# Antibody Fv design against toluene-4-monooxygenase subunit gamma

The target is the gamma subunit of the toluene-4-monooxygenase hydroxylase component from Ectopseudomonas mendocina.

Target sequence: SAFPVHAAFEKDFLVQLVVVDLNDSMDQVAEKVAYHCVNRRVAPREGVMRVRKHRSTELFPRDMTIAESGLNPTEVIDVVFEE

Starting Fv, with the heavy chain (HC) and light chain (LC) each numbered sequentially: VH: EVQLVESGGGLVQPGGSLRLSCAASGFTFSSYSMNWVRQAPGKGLEWVGEIKFKSEKYTTHYAESVKGRFTISRDDSKNSLYLQMNSLKTEDTAVYYCARLREIVYYGSYGSGGLDPWGQGTTVTVSS VL: DIVMTQTPLSLSVTPGQPASISCKSSQSLVDSYGNSRLNWVLQKPGQSPQRLIYEVSKRSSGVPDRFSGSGSGTDFTLKISRVEAEDVGVYYCMQSLQPPTFGQGTKLEIK

Co-folded model of the target and the binder:
């Protein structure tokens, strides 16, 4: 099921609407968001991407699905590098 | 600073057992797959096994030479990686290193950056 | 298992001269995203191994630009444009497409 989110990727200056799936894990969400940002406005780098609700101090578990997250469609998420 | 420190090496008889530990610091240990690599005296590097992280269900894989005798485990709450070695043979004599598998975020992909860092190693000698 | 074959197994190089090490894999190291999972590891005398190059050509932090990696598929090369005394040690190629396997190592010495 299509699930739109607004994604703020670490070091990117744009917030982009990215369509993910209810069954995507947070790792898959991060990968889909990175596709739009990395090697475009953001350089490739080493690290582990994590997803959180915008401005939250808590990171979603990497294997949690969108369906399990409690996010609503069009909500803003952050994709950040864990150190 | 990112650090891996192995311990638990020593002298053991053939058929014996030994448990190695690797203490991690300076990074989020629970987010990374971890590896054991060994080096027999005067020889090259030989991969021993891996353990993945929680989202990958802590899956383990082993080199054929150790399968069934060695068990890798981890305790994320203690930032520790373990290698339980049973039924030791003289050919298991080596320096044992732990190493972190790096991940790369690349255009349209999610890949491996090899092993970085490596610990200082701990020596296991299997001898009568 | 993917077999990694290095040549030569030993090099003796005059300081300031170039060096080149070849690594061949028994099967393609290209992953499903099109990236080759080939790494180079250096073990200096008396030290533990350290990552030198990852993803064919990317230098680890602190690695001088006189080190360069190239290649694709099954054939890979590490080049040192000007060998220095600090470069002595054993160089291993390593694949990370599957559980890692290493080449035999190439010992670099200064003559």
């Amino acid at each position: 099921s299509a699930f739109p989110v607004h994604a703020a990727f670490e070091k990117d200056f744009l917030v982009q609407l990215v369509v993910v799936d209810l069954n995507d894990s947070m790792d898959q969400v991060a990968e889909k968001v990175a596709y739009h940002c990395v090697n475009r406005r953001v350089a490739p780098r080493e690290g582990v991407m994590r997803v959180r609700k915008h401005r939250s101090t808590e990171l979603f578990p990497r294997d949690m699905t969108i369906a399990e997250s409690g996010l609503n469609p069009t909500e803003v998420i952050d994709v950040v590098f864990e150190e | 600073e990112v650090q891996l420190v192995e311990s638990g090496g020593g002298l053991v008889q053939p058929g014996g057992s030994l448990r190695l530990s690797c203490a991690a610091s300076g990074f989020t240990f629970s987010s990374y797959s971890m590896n054991w690599v060994r080096q027999a005296p005067g020889k090259g590097l030989e991969w021993v096994g891996e353990i993945k992280f929680k989202s990958e269900k802590y899956t383990t894989h082993y080199a054929e030479s150790v399968k069934g005798r060695f068990t890798i485990s981890r305790d994320d709450s203690k930032n520790s990686l373990y290698l339980q070695m049973n039924s030791l043979k003289t050919e298991d004599t080596a320096v044992y290193y732990c190493a972190r598998l790096r991940e790369i975020v690349y255009y349209g992909s999610y890949g491996s950056g090899g092993l970085d860092p490596w610990g200082q190693g701990t020596t296991v000698t299997v001898s009568s | 298992d993917i077999v990694m074959t290095q040549t030569p197994l030993s090099l003796s190089v005059t300081p300031g001269q170039p060096a080149s090490i070849s690594c061949k894999s028994s099967q393609s190291l290209v992953d499903s995203y099109g990236n080759s999972r080939l790494n180079w590891v250096l073990q200096k005398p008396g030290q533990s191994p350290q990552r030198l190059i990852y993803e064919v050509s990317k230098r680890s932090s602190g690695v001088p630009d006189r080190f360069s990696g190239s290649g694709s598929g099954t054939d890979f090369t590490l080049k040192i444009s000007r060998v220095e005394a600090e470069d002595v040690g054993v160089y291993y190629c390593m694949q990370s497409l599957q559980p890692p396997t290493f080449g035999q190592g190439t010992k670099l010495e200064i003559k």

All structures here are computed, and every effect on binding is a prediction, not a measurement.

## The heavy-chain loops

The first candidate, HC S109Y in CDR-H3, leaves predicted affinity about the same. A small hydroxyl side chain becomes a large aromatic one, but neither version can be placed reliably on the target, so there are no contacts to compare. The starting design remains the incumbent, the best design so far and the basis for the next candidate.

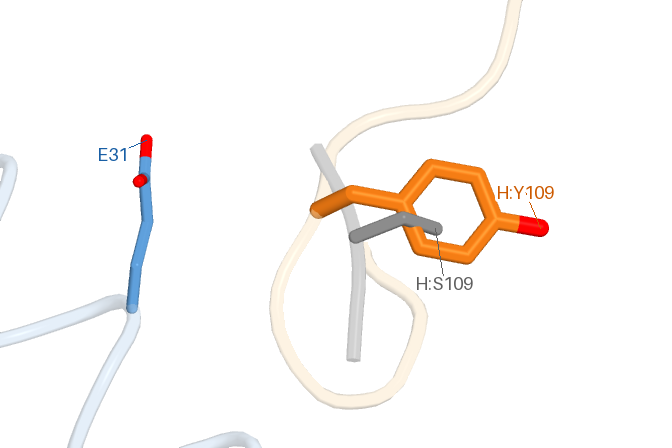
HC S109Y near target E31, with the old side chain in gray, the new one in orange and target residues in blue. Dashes in these pictures mark polar contacts in a single prediction; the text counts only contacts that most of the models share.

With HC I104S, also in CDR-H3, predicted affinity is slightly lower. Serine gives up the branched hydrocarbon surface of isoleucine, though with the binding mode unresolved, that loss cannot be tied to any target residue. Isoleucine stays.

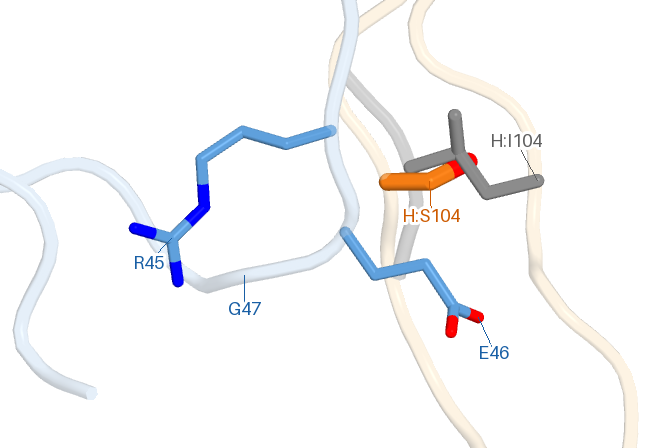
HC I104S with target R45, E46 and G47.

HC R102H, in the same loop, lowers predicted affinity. Histidine is shorter than arginine and mostly uncharged, so reach or charge may matter here. The Fv's placement is still too uncertain to tell, and arginine is retained.

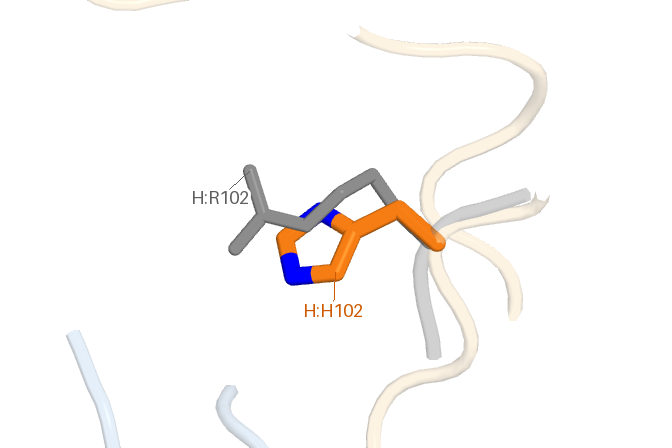
HC R102H, with the old binder laid onto the new pose and no target residue close enough to draw.

In CDR-H1, HC S31D makes little difference to predicted affinity. The side chain remains small and polar while gaining a negative charge. No dependable model shows what it meets, and the substitution is not kept.

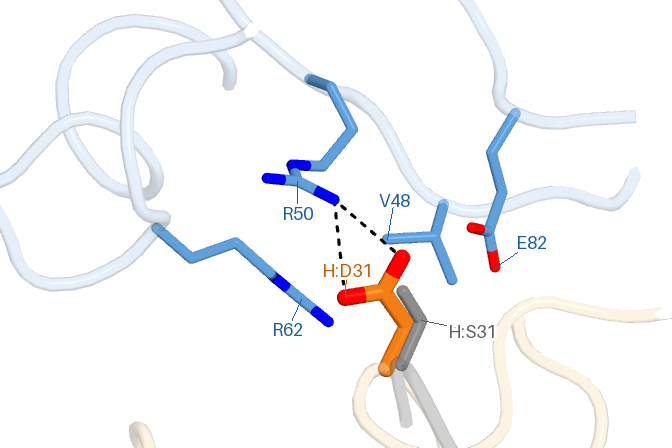
HC S31D with target V48, R50, R62 and E82.

Back in CDR-H3, HC V105Y gives lower predicted affinity. A phenol ring may need more room than is available to the compact valine, but neither complex is defined well enough to confirm crowding. The incumbent is unchanged.

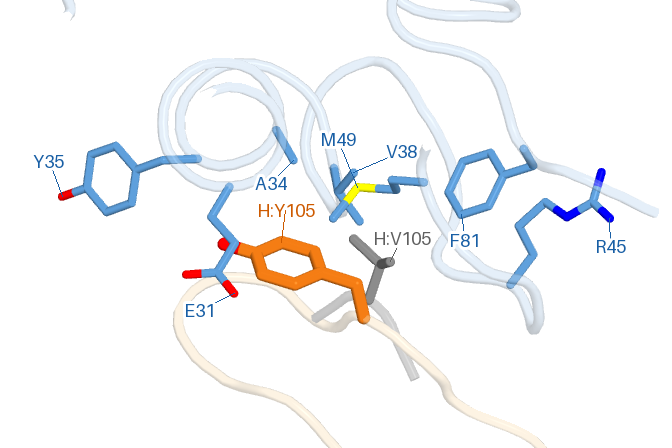
HC V105Y among target E31, A34, Y35, V38, R45, M49 and F81.

For HC F53Y in CDR-H2, predicted affinity is higher. The phenylalanine design has no settled position on the target, whereas this candidate does, with HC Y53 lying against target R62. An aromatic face is a good partner for arginine's flat, charged end. Both residues offer such a face, however, so the contact does not explain the effect of the added hydroxyl. This candidate becomes the incumbent.

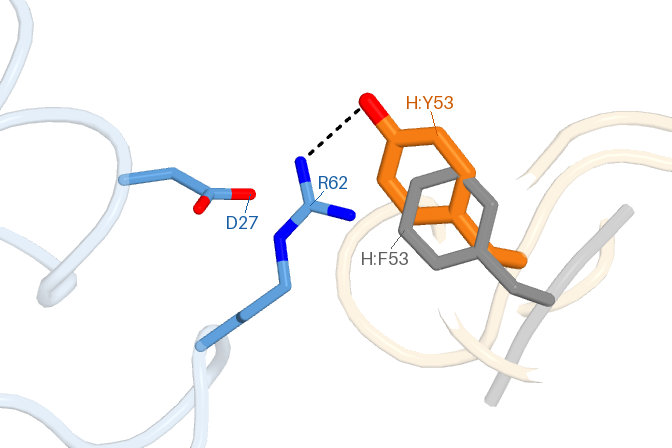
HC F53Y with target D27 and R62.

## CDR-H3 at the target helix

HC Y107P makes predicted affinity much higher. The tyrosine rests only on target Y35, in a helix, while proline meets target Y35 along with V38 and N39 in the loop beyond it. Its compact ring plausibly fits this surface more closely, and its restricted backbone may hold CDR-H3 in a suitable shape. The substitution is carried forward with HC F53Y.

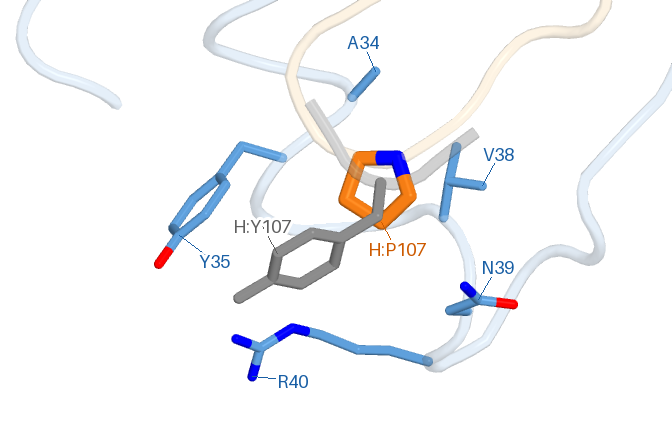
HC Y107P with target A34, Y35, V38, N39 and R40.

At the same position, HC P107A probably lowers predicted affinity. Alanine still touches target Y35 and V38 but no longer reaches N39. Elsewhere, HC Y53 gains a hydrogen bond to target R62 and HC Y110 meets target E31, apparently without making up the difference. Together with the tyrosine result, this suggests that proline's ring or rigidity counts as well as its small size. Proline stays.

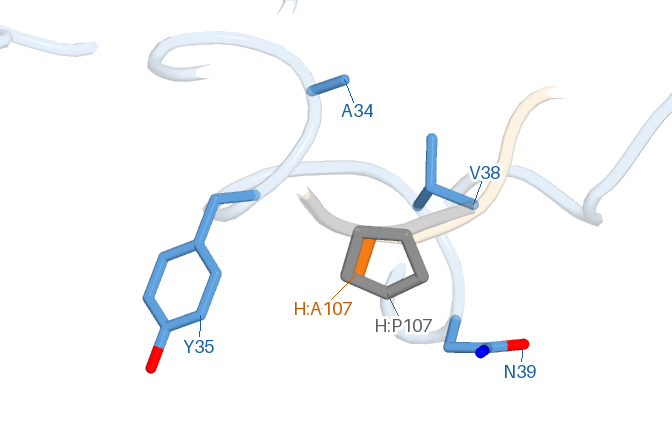
HC P107A with target A34, Y35, V38 and N39.

## CDR-H1 and CDR-L1

The candidate carrying HC S31W has lower predicted affinity. Serine sits against target V48, hydrogen-bonds to target E82 and uses its backbone to bond with target R62. Tryptophan keeps the V48 contact and the backbone bond, and spreads over target R50, R62, E82 and E83, but loses the hydrogen bond to E82.

Other contacts shift too. HC Y32 gains a bond to the backbone of target E83 and HC Y110 touches target E31, while HC T28 stops resting on target E82 and HC I104 leaves target R45. The larger contact surface seems not to repay a lost polar interaction and disturbed packing, and serine is kept.

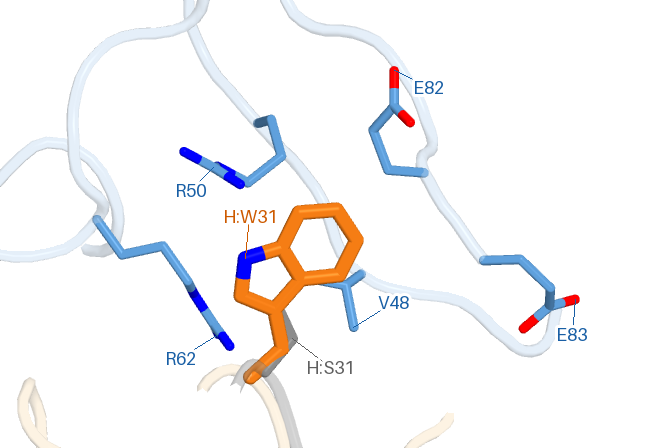
HC S31W with target V48, R50, R62, E82 and E83.

LC N35Y, in CDR-L1, yields higher predicted affinity. Asparagine makes no consistent contact with the target, and tyrosine only grazes target N39. So light a touch does not readily explain the gain; the ring might help support neighboring loops, but that is conjecture. The incumbent now carries LC N35Y alongside HC F53Y and Y107P.

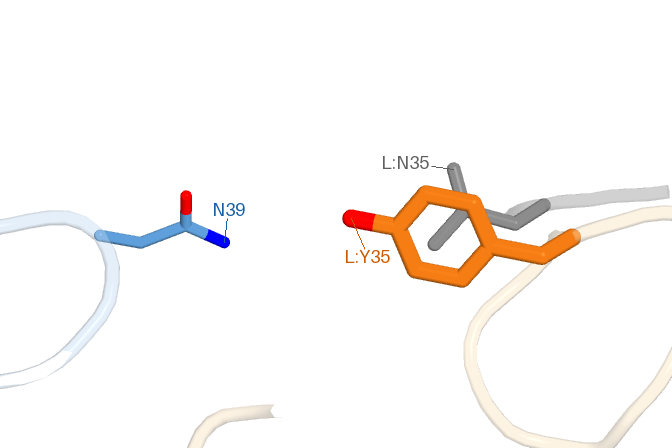
LC N35Y with target N39.

## CDR-H3 near target M49 and E31

HC Y110V lowers predicted affinity. Tyrosine lies against target V48 and M49 and hydrogen-bonds to the backbone of M49, a strand residue. Valine loses all of this and touches target E31 instead. HC S55 also loses its hydrogen bond to target D27, although HC Y53 gains one to target R62. The site appears to suit a long aromatic side chain with a polar tip, and the incumbent keeps its tyrosine.

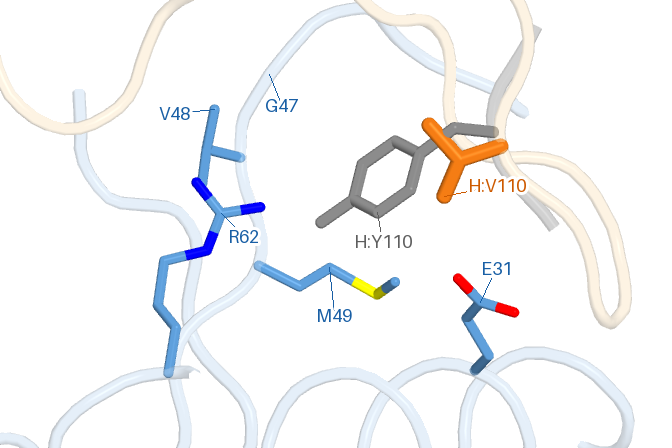
HC Y110V with target E31, G47, V48, M49 and R62.

With HC G108V, predicted affinity is much lower. Glycine just brushes target E31, A34 and Y35, whereas valine presses on target Y35. HC P107 gains a backbone-to-backbone hydrogen bond with that residue and HC Y53 bonds to target R62, but HC T28 loses its hydrogen bonds to target E83. A branched side chain may crowd the helix and shift the Fv, or prevent a backbone turn that glycine allows. The substitution is dropped.

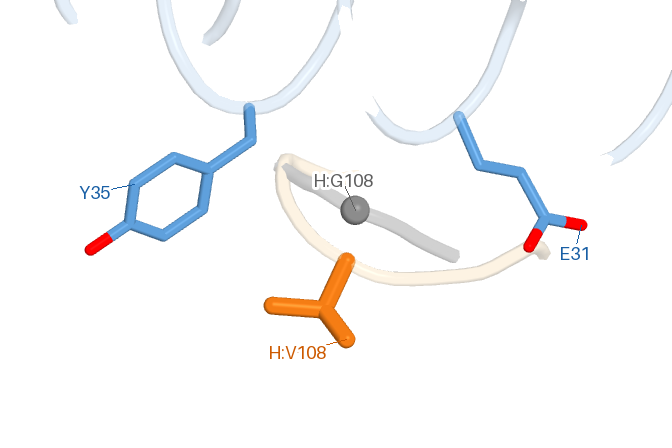
HC G108V with target E31 and Y35.

## Aromatic residues of CDR-H2 and CDR-H1

The reversion HC Y53F leaves predicted affinity essentially level. Phenylalanine lies against target R62 as tyrosine does. HC T28 and Y32 lose their hydrogen bonds to target E83, while HC Y110 gains contact with target E31. The hydroxyl thus seems dispensable in this background, despite its earlier benefit. The result also suggests that losing the HC T28 bonds cannot alone explain the large drop with HC G108V. The incumbent retains HC Y53.

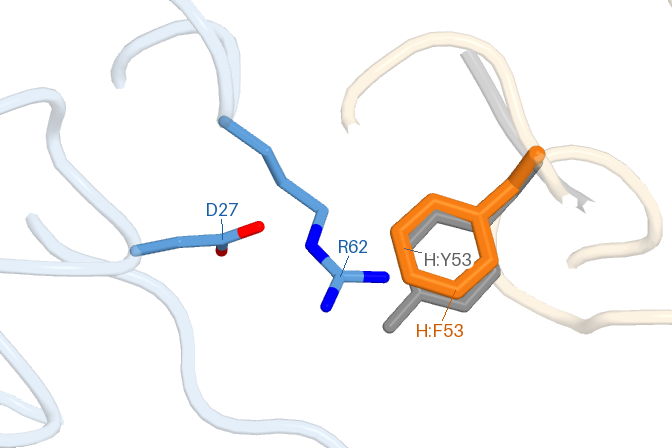
HC Y53F with target D27 and R62.

HC Y32L, in CDR-H1, results in lower predicted affinity. Leucine preserves the contacts with target V48 and E83 but cannot make tyrosine's hydrogen bond to E83. Because that bond also disappears with HC Y53F at little cost, the flat aromatic shape may matter as well as the hydroxyl. Tyrosine stays.

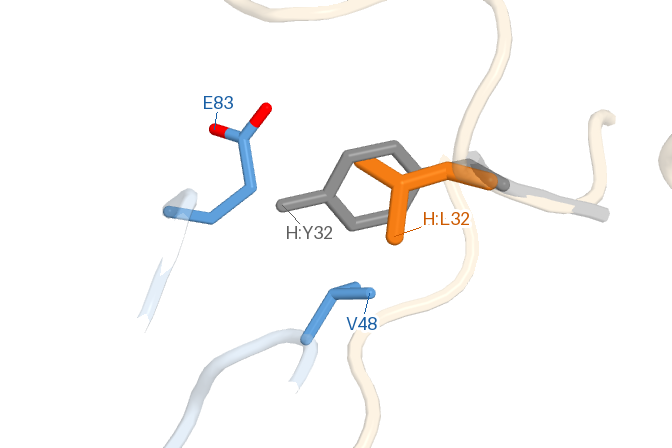
HC Y32L with target V48 and E83.

## The whole interface

The best design overall combines HC F53Y, HC Y107P and LC N35Y. Its predicted affinity is much higher than that of the starting Fv, and its interface is modeled with confidence.

Final sequence: VH: EVQLVESGGGLVQPGGSLRLSCAASGFTFSSYSMNWVRQAPGKGLEWVGEIKYKSEKYTTHYAESVKGRFTISRDDSKNSLYLQMNSLKTEDTAVYYCARLREIVYPGSYGSGGLDPWGQGTTVTVSS VL: DIVMTQTPLSLSVTPGQPASISCKSSQSLVDSYGYSRLNWVLQKPGQSPQRLIYEVSKRSSGVPDRFSGSGSGTDFTLKISRVEAEDVGVYYCMQSLQPPTFGQGTKLEIK

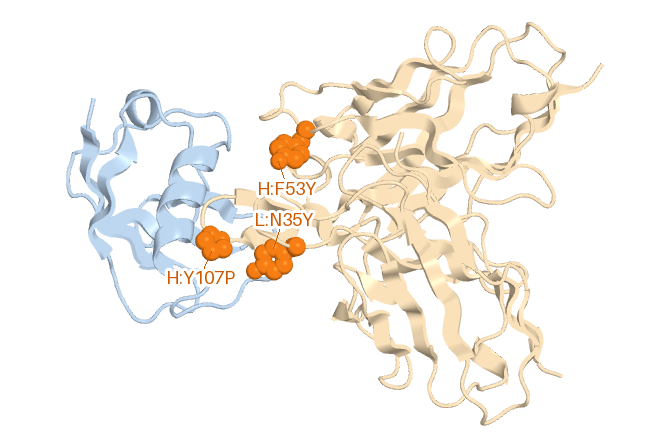
The final complex, with the target in pale blue, the binder in pale orange and the side chains that differ from the start as orange spheres.

The predictions favor a CDR-H3 that is compact beside the target helix, with proline at HC 107 against target Y35, V38 and N39, and glycine at HC 108. The same loop follows target P44 through M49. HC E103 and V105 pair backbone to backbone with target G47 and R45, respectively, while HC I104 rests on target R45 and HC Y106 on target P44. A modest hydrophobic side chain suits HC 105, against target M49 and F81, and tyrosine suits HC 110, where it reaches the target M49 backbone.

Around this loop, the modeled interface answers the target's acidic residues with positive charges and hydrogen-bond donors. HC R102 and the framework residue LC R51 form salt bridges with target E46, as HC K54 does with target D63. HC S55 bonds to target D27, HC S31 to target E82, and HC T28 and Y32 to target E83. Several of these roles rest on the structure alone, untested by substitution. Tyrosine is preferred at HC 32 and LC 35, and in the final background either tyrosine or phenylalanine serves at HC 53 against target R62.

The predictions argue against adding bulk at HC 31, 105 and especially 108, restoring tyrosine at HC 107, trading the tyrosines at HC 32 and 110 for aliphatic residues, or replacing HC R102 with histidine. On this target, they favor close fit and well-placed polar groups over extra contact from a larger side chain.